# Minibinder against a cyanobacterial DUF4359 domain-containing protein

The target is a DUF4359 domain-containing protein from Cyanophyceae; the sequence shown may be one domain of it. The binder is a 91-residue helical minibinder.

Target sequence: MSWQGSVLSAGLATLIGGTGVWLTEALIAPQASQAYTSRLDLFLARESGETYDTLLRRAEMAARAGAQRSFDQDLLITNVSVTVVVEGDGVTVPILALRVDRDEWRARPETTYWATYYRTAEMLLNLPASSLGL

Starting design: SIAEEIARALGAKDPEIREEFAREYAKIEGDPEMADMIARAARIKLSQKIADASGMSEEEADDLGNRMLSALIAQSKNPDDLEGFKAVYDQ

A model of the two together, with the target as the first chain:
């Protein structure tokens, strides 16, 4: 007789599973309707003699590391916005921005796939009186 | 365009480079924060070019670069193309 209370516990696990899914979705849905974005600004100094391509690779690696760390440190974050800003030649210019949600990043944790690139940074860091004549 | 004239003032003698600068700047018009940072960087580069070319102090070059930028904005017939540069000018 009492064994079937244990099977009832398996039935409760089913109810908890179904109820838990609904309650989890209800709890998550109210919180998920609020995008919780971690914003991160990363600053890189341009190194002497560094090509733009090398600088860009450093920026991509920094953004990947920043996004991954942000998601790892706070389970409530749904979105990350990483802006990489370069300092060089007395100017400060954005070189790329990485804006992803957690599911996007989990599926493809690659800066090159998601990032917006600001090619004006290449010109402003390498736009001397004549980038063609200097 | 005004972005081409700014590139010219920065020393881009090749029209293709000036056109490329204007094309790349236009891509960021939908992001005012980035447009503002890029315009600010362009103004600083203009001041550096003036100081290097003329031998004047950085302070004098900054003043002249700011007046040149405001003059270019005043000549623009399409003020929406200058939103980033207008933000820098108004500082």
């Amino acid at each position: 007789m009492s064994w079937q209370g244990s099977v009832l516990s398996a039935g409760l696990a089913t109810l908890i599973g179904g109820t838990g899914v609904w309650l989890t979705e209800a709890l998550i849905a109210p919180q998920a309707s609020q995008a919780y974005t971690s914003r991160l600004d990363l600053f890189l100094a341009r190194e002497s003699g560094e090509t733009y391509d090398t600088l860009l690779r450093r920026a991509e690696m920094a953004a990947r590391a920043g996004a991954q760390r942000s998601f790892d440190q706070d389970l409530l974050i749904t979105n990350v916005s990483v802006t990489v800003v370069v300092e060089g030649d007395g100017v400060t210019v954005p070189i790329l921005a990485l804006r992803v949600d957690r599911d996007e990043w989990r599926a493809r944790p690659e800066t090159t796939y998601w990032a917006t690139y600001y090619r004006t940074a290449e010109m402003l860091l390498n736009l001397p009186a004549s980038s063609l004549g200097l | 365009s005004i972005a081409e004239e700014i590139a010219r003032a920065l020393g881009a003698k090749d029209p293709e480079i000036r056109e490329e600068f204007a094309r790349e700047y236009a891509k960021i018009e939908g992001d005012p924060e980035m447009a503002d940072m890029i315009a600010r960087a362009a103004r600083i580069k203009l001041s550096q070019k003036i100081a290097d070319a003329s031998g004047m102090s950085e302070e004098e070059a900054d003043d002249l670069g700011n007046r040149m930028l405001s003059a270019l904005i005043a000549q623009s017939k399409n003020p929406d193309d200058l939103e980033g540069f207008k933000a820098v000018y108004d500082q």

## The site

The starting design met the target mainly through binder helices 2 and 3. Helix 2 faced the target helix carrying R119, T120, M123 and L124: binder E20 formed a salt bridge with target R119, and binder F21 packed against target M123 and L124. Helix 3 ran over strand residues that included target T83, V91 and P94, with binder M34, M37, I38, A41 and I44 supplying mostly nonpolar contacts. The loop between these helices placed binder D31 in a salt bridge with target R99, and binder E33 paired with target R39.

All structures here are models, and each mutant was judged by computed scores on those models, not by measurement. Each mutant was built on the incumbent, the best design so far, which at first was the starting design.

## E to D at position 24

Binder E24 sat on helix 2 and packed against target R119. The substitution kept the negative charge but shortened the side chain.

In silico, the mutant's affinity was on par with the incumbent, which stayed in place. D24 packed against target Y118, R119 and T120, and its side chain hydrogen-bonded to the backbone of R119 and T120. Binder K27 also gained a hydrogen bond to the backbone of Y117. The retained acid probably still suited the neighborhood of R119, but the extra contacts brought no predicted gain.

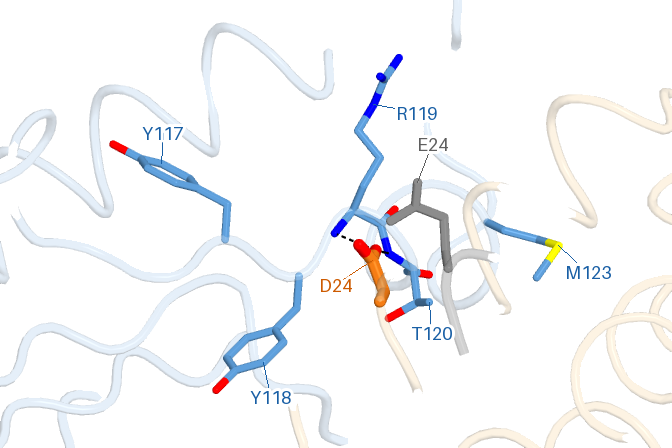
E to D at position 24, with the old side chain in gray, the new one in orange and target residues Y117, Y118, R119, T120 and M123 in blue. The close-ups each come from a single predicted structure, whose polar contacts are dashed; the description keeps to bonds found in a majority of the models.

## M to K at position 34

Binder M34, on helix 3, packed against target T83, P94 and Y118. The substitution replaced a flexible nonpolar side chain with a positively charged one.

The effect on the binder's predicted hold on the target was a looser one, and the incumbent stayed. The model gave no reliable placement for K34, so its contacts could not be read. A likely reason is that a charged side chain was a poor replacement for methionine among nonpolar contacts.

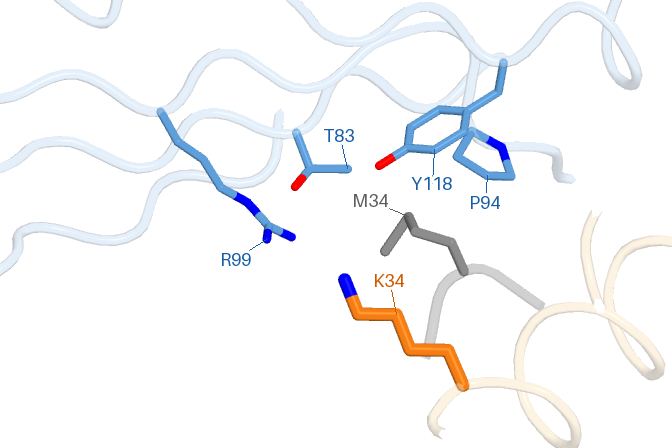
M to K at position 34, laid onto the earlier design's pose, near target residues T83, P94, R99 and Y118.

## L to R at position 10, G to P at position 11, F to L at position 21

Binder L10, at the end of helix 1, packed against target L127. Next to it, loop residue G11 made only slight contact with target P128 and S130. Binder F21, on helix 2, packed against target M123 and L124.

Predicted binding deteriorated versus the incumbent, which was kept. The modelled complex was too uncertain to show what the new residues touched. Placing a charge opposite L127 and trimming the aromatic ring at position 21 may both have cost nonpolar contact, but the three substitutions came together and their shares cannot be separated.

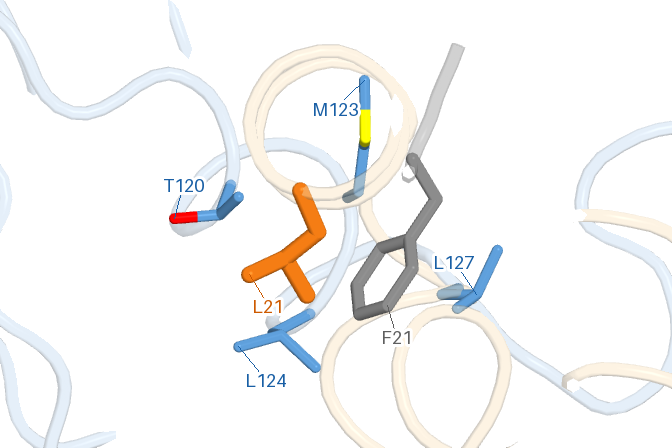
F to L at position 21, laid onto the earlier design's pose, near target residues T120, M123, L124 and L127.

## Q to Y at position 48

Binder Q48, on helix 3, used its side chain to hydrogen-bond to the backbone of target D89. The substitution brought in a larger, aromatic side chain.

In silico, the mutant's affinity declined relative to the incumbent, which remained the design to beat. No dependable position emerged for Y48. The added bulk may have fitted poorly where glutamine had made a polar contact.

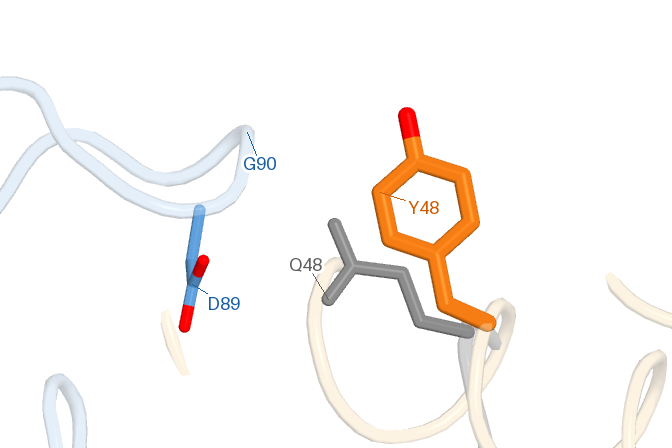
Q to Y at position 48, laid onto the earlier design's pose, near target residues D89 and G90.

## E to D at position 24, K to E at position 27, I to L at position 28

All three positions lay on binder helix 2. E24 packed against target R119, K27 had no steady target contact, and I28 packed against target Y118. The set reversed the charge at position 27 and kept position 28 nonpolar.

The binder's predicted hold on the target became tighter, and this mutant became the incumbent. D24 packed against target Y118 and T120 and hydrogen-bonded to T120 and to the backbone of R119 and T120. E27 packed against Y118, and L28 against P94 and Y118. The pose also shifted: binder D31 exchanged its salt bridge with R99 for one with R39, while M34 gained V85 and lost Y118. More negative charge near target arginines may have helped, but the gain belongs to the set; position 24 alone had given no clear change.

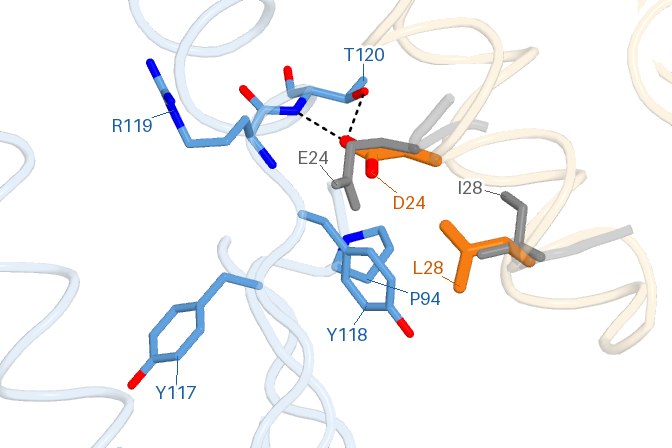
E to D at position 24 and I to L at position 28, with the old binder laid onto the new pose, near target residues P94, Y117, Y118, R119 and T120.

## I to T at position 17, D to I at position 24

Binder I17 made slight contact with target M123. Binder D24 held the hydrogen bonds to target R119 and T120 described above. This pair made position 17 more polar and position 24 nonpolar.

Predicted binding deteriorated sharply versus the incumbent, which was retained. Neither new side chain could be placed with any certainty. Isoleucine cannot make the side-chain hydrogen bonds that D24 made, which is a plausible contributor, though the pair was not separated.

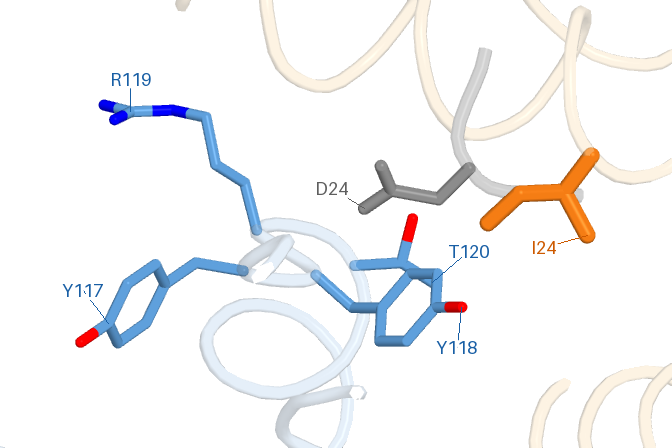
D to I at position 24, near target residues Y117, Y118, R119 and T120.

## I to L at position 17

The same helix 2 residue, binder I17, was changed here on its own. It had made slight contact with target M123, and the substitution kept it nonpolar and similar in size.

In silico, the mutant's affinity was on par with the incumbent, which was not replaced. L17 lay at the fringe of the interface, lightly touching target R119 and L134. The close match in size and polarity probably explains the small effect.

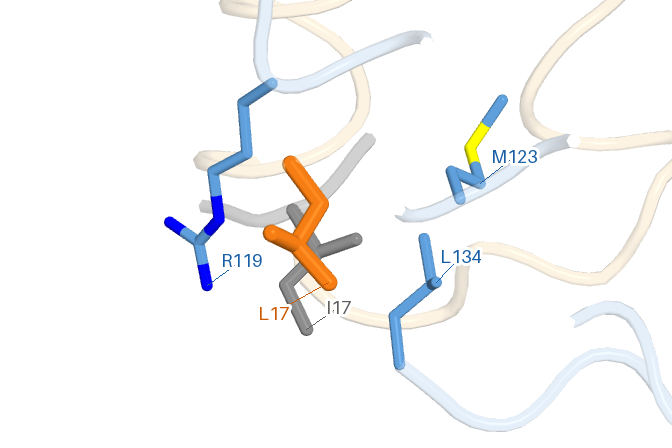
I to L at position 17, near target residues R119, M123 and L134.

## A to V at position 41

Binder A41, on helix 3, packed against target V91. Valine is also nonpolar but bulkier.

The binder's predicted hold on the target became much looser, and the incumbent stayed. V41 had no trustworthy placement in the model. Since the nonpolar character was unchanged, the likely problem was size: there may be little spare room beside V91.

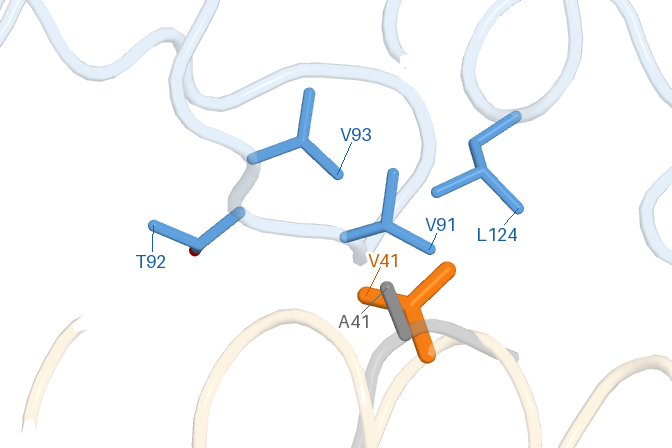
A to V at position 41, near target residues V91, T92, V93 and L124.

## L to I at position 28, E to S at position 33, M to R at position 34

Binder L28 packed against target P94 and Y118. Binder E33 formed a salt bridge with target R39 but also lay close to the like-charged D41. Binder M34 packed against target T83, V85 and P94.

Predicted binding fell far below that of the incumbent, which was kept. The new contacts could not be resolved. Arginine in place of methionine put a charge among nonpolar contacts, a likely liability, but the trio does not show how much each substitution contributed.

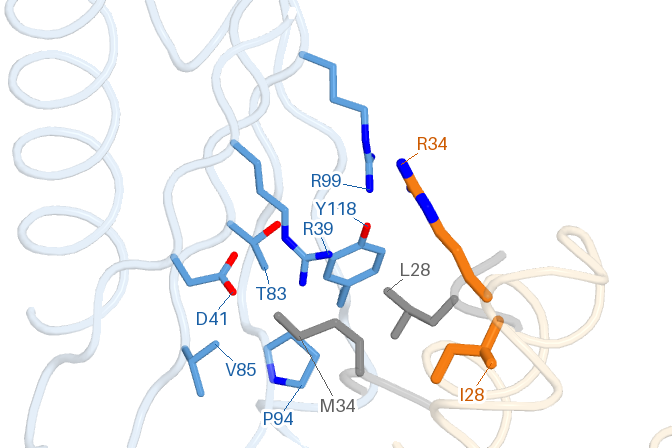
M to R at position 34 and L to I at position 28, laid onto the earlier design's pose, near target residues R39, D41, T83, V85, P94, R99 and Y118.

## A to M at position 42

Binder A42, on helix 3, made slight contact with target L124. Methionine offered a much longer nonpolar side chain.

In silico, the mutant's affinity was on par with the incumbent, so the substitution was not carried forward. M42 packed against L124, and binder M34 gained contact with target D41, but binder M37 lost its packing against P94. The added nonpolar contact may have been offset by that loss.

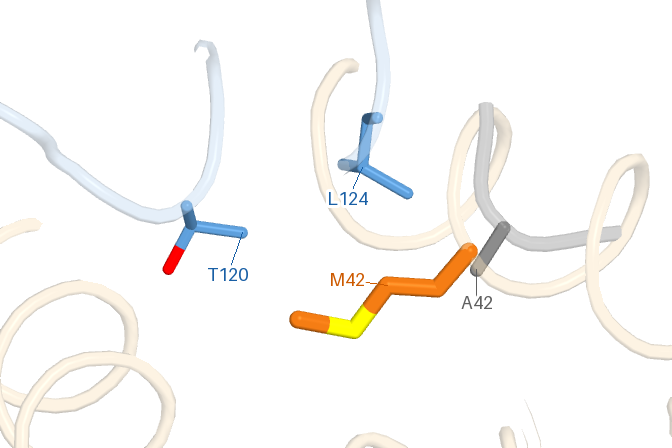
A to M at position 42, near target residues T120 and L124.

## E to N at position 20, E to W at position 27, D to E at position 31

Binder E20 packed against target R119 and formed a salt bridge with it. Binder E27 packed against target Y118, and binder D31 formed a salt bridge with target R39. The set removed two negative charges from helix 2 and lengthened the acid in the loop.

The binder's predicted hold on the target became looser, and the incumbent stayed. N20 still packed against R119 but had no salt bridge. W27 packed against T116, and E31 paired with R99 instead of R39. Binder K45 gained a salt bridge with D89, while M34 lost V85 and I38 lost V93. Fewer acids near the target's arginines may have weakened the predicted fit, though the effects remain combined.

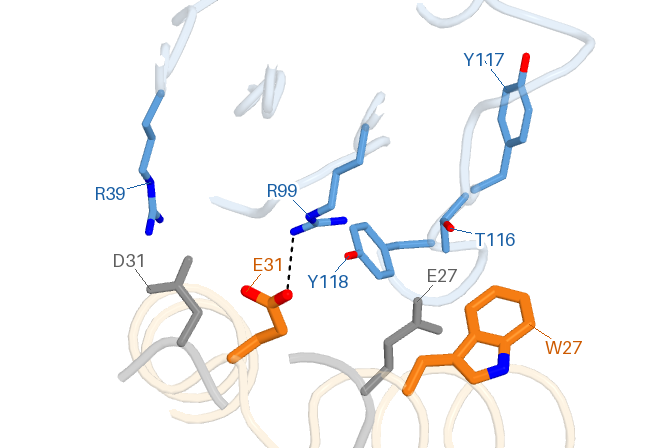
E to W at position 27 and D to E at position 31, near target residues R39, R99, T116, Y117 and Y118.

## A to L at position 41, Q to A at position 48

Binder A41 packed against target V91, and binder Q48 now made only slight contact with target D89. The pair enlarged one helix 3 side chain and cut back the other.

Predicted binding deteriorated by a wide margin versus the incumbent, which was retained. Neither new residue was placed convincingly. Excess bulk at position 41 is a reasonable suspect, as valine alone had also fared much worse there, but a part played by position 48 cannot be excluded.

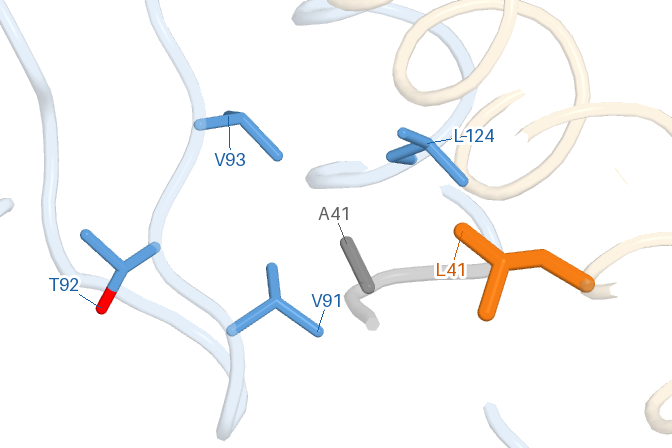
A to L at position 41, laid onto the earlier design's pose, near target residues V91, T92, V93 and L124.

## F to K at position 21, E to I at position 27, D to Q at position 31

Binder F21 packed against target T120 and M123, binder E27 against target Y118, and binder D31 formed a salt bridge with target R39. Together, the substitutions added a positive charge and removed two negative ones.

In silico, the mutant's affinity declined severely relative to the incumbent, which stayed. No new contacts could be assigned with confidence. The charge change was probably unfavorable beside target R39, R99 and R119, although the loss of the aromatic ring may also have mattered.

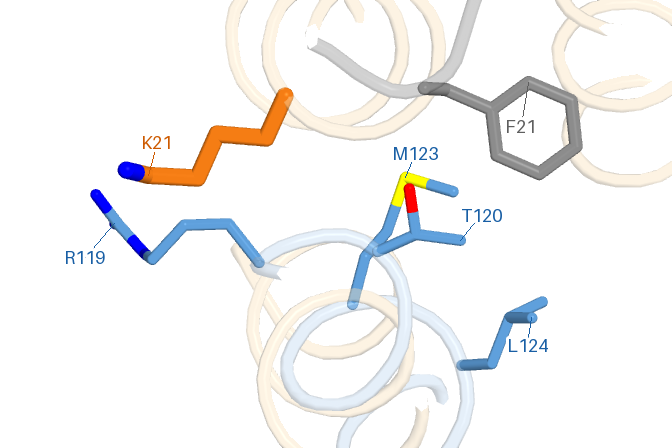
F to K at position 21, laid onto the earlier design's pose, near target residues R119, T120, M123 and L124.

## D to L at position 14, E to T at position 33

Binder D14, on helix 2, had no steady target contact. Binder E33, on helix 3, formed a salt bridge with target R39 while sitting near the like-charged D41. Both substitutions removed a negative charge.

The binder's predicted hold on the target became tighter, and this mutant became the incumbent. Neither L14 nor T33 steadily touched the target. Elsewhere, binder E16 and E20 gained packing against M123, and the backbone of E20 gained a hydrogen bond to T120; F21 lost M123 and E27 lost Y118. Relief of repulsion near D41 may have outweighed the lost salt bridge, but the pair leaves the credit undivided.

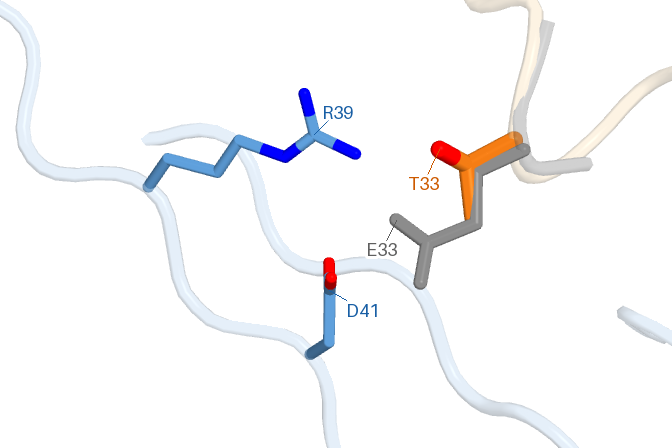
E to T at position 33, near target residues R39 and D41.

## L to V at position 69

Binder L69 lay on helix 4, with no steady target contact. Valine was a slightly smaller nonpolar replacement.

Predicted binding improved over the incumbent, and the mutant took its place. V69 did not touch the target either. Binder E27 packed against target Y118 again and gained a hydrogen bond to it, but the contacts do not show how a change on helix 4 led to this.

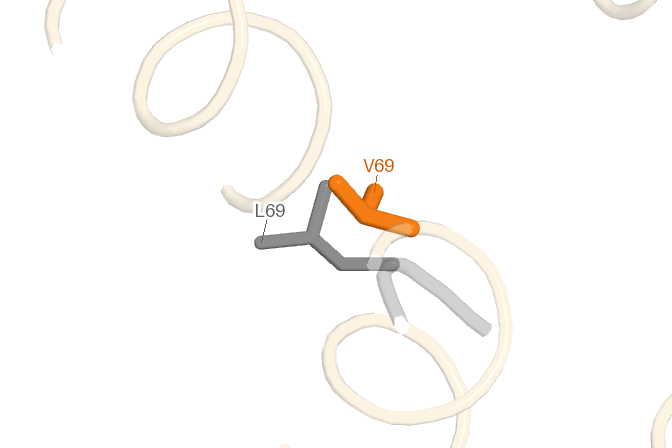
L to V at position 69 on binder helix 4, with no target residue close enough to be drawn.

## E to Y at position 27, K to N at position 45

In this incumbent, binder E27 formed a salt bridge with target R99, packed against T116 and Y118, and hydrogen-bonded to Y118. Binder K45, on helix 3, formed a salt bridge with target D89 and packed against V91 and L124. Both substitutions replaced a charged side chain with an uncharged one.

In silico, the mutant's affinity declined drastically relative to the incumbent, which was kept. The model did not settle where Y27 and N45 belonged. The loss of charges that matched R99 and D89 is the likely reason, with the two contributions unresolved.

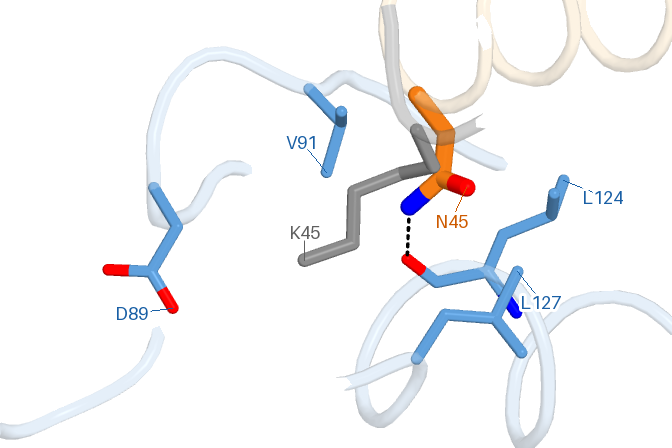
K to N at position 45, near target residues D89, V91, L124 and L127.

## M to K at position 34, on the later incumbent

This substitution had been modelled on the starting design; here it was made in the new background. Binder M34 now packed against target D41, T83, V85 and P94.

The binder's predicted hold on the target became looser, and the incumbent stayed. This time K34 was placed: it formed a salt bridge with D41 and packed against T83 and V85, but no longer against P94. Binder D52 also lost its packing against S130. The new charge pair apparently did not make up for the lost contacts.

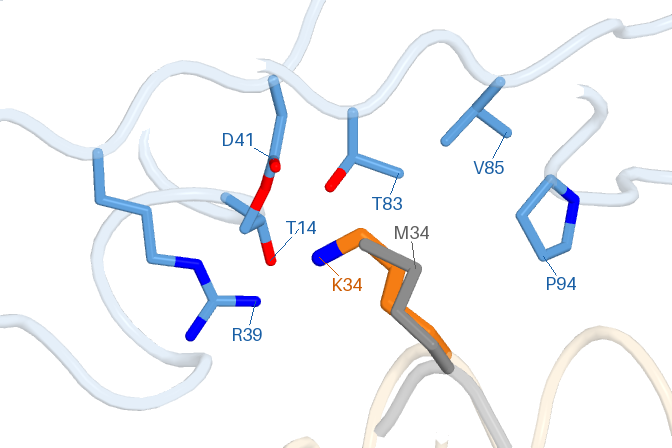
M to K at position 34, near target residues T14, R39, D41, T83, V85 and P94.

## The final design

The best design overall was the mutant that added V at position 69. It carried D24, E27, L28, L14, T33 and V69, and was predicted to bind far better than the starting design.

Final design: SIAEEIARALGAKLPEIREEFARDYAELEGDPTMADMIARAARIKLSQKIADASGMSEEEADDLGNRMVSALIAQSKNPDDLEGFKAVYDQ

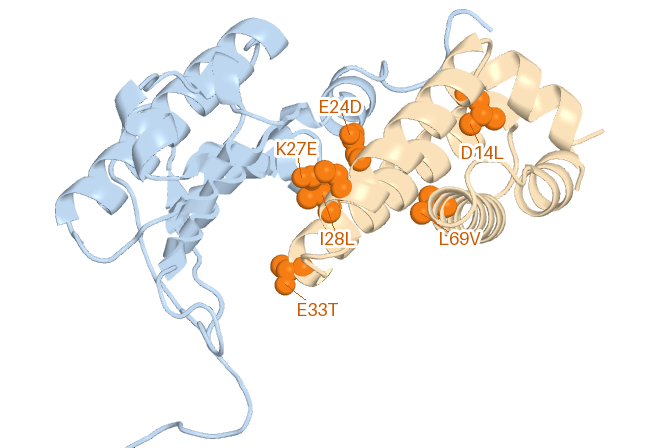
The whole final complex, with the target in pale blue, the binder in pale orange and the side chains that differ from the start as orange spheres.

## What this target wants from a binder

The predictions favor acids on binder helix 2 and in the loop after it, facing target R39, R99 and R119. In the final model, E16 and E20 paired with R119, E27 with R99, and D31 with R39. Every set that removed the acid at position 27 fared worse, though always alongside other changes. Aspartate at position 24 added hydrogen bonds around R119 and T120; alone it was no better than glutamate, and isoleucine there appeared only in a pair that did far worse.

Along helix 3, the site favors nonpolar side chains against target V85, V91, V93 and P94. Position 34 gives the clearest lesson: lysine was predicted to be worse than methionine in two backgrounds, even when it paired with D41. Position 41 favors small alanine; valine alone was much worse, and leucine failed in a pair. Position 42 tolerated methionine without gain. M37, I38 and I44 also contribute nonpolar contacts, but were never varied.

At the far end of helix 3, a positive charge at position 45 suits target D89, though its loss was modelled only together with a change at position 27. Tyrosine at position 48 is best avoided. Negative charge is not welcome everywhere: losing E33, near D41, was part of a favorable pair, yet also part of an unfavorable trio. Finally, the predicted gain from V69 is a reminder that residues away from the interface can matter for reasons the contacts do not reveal.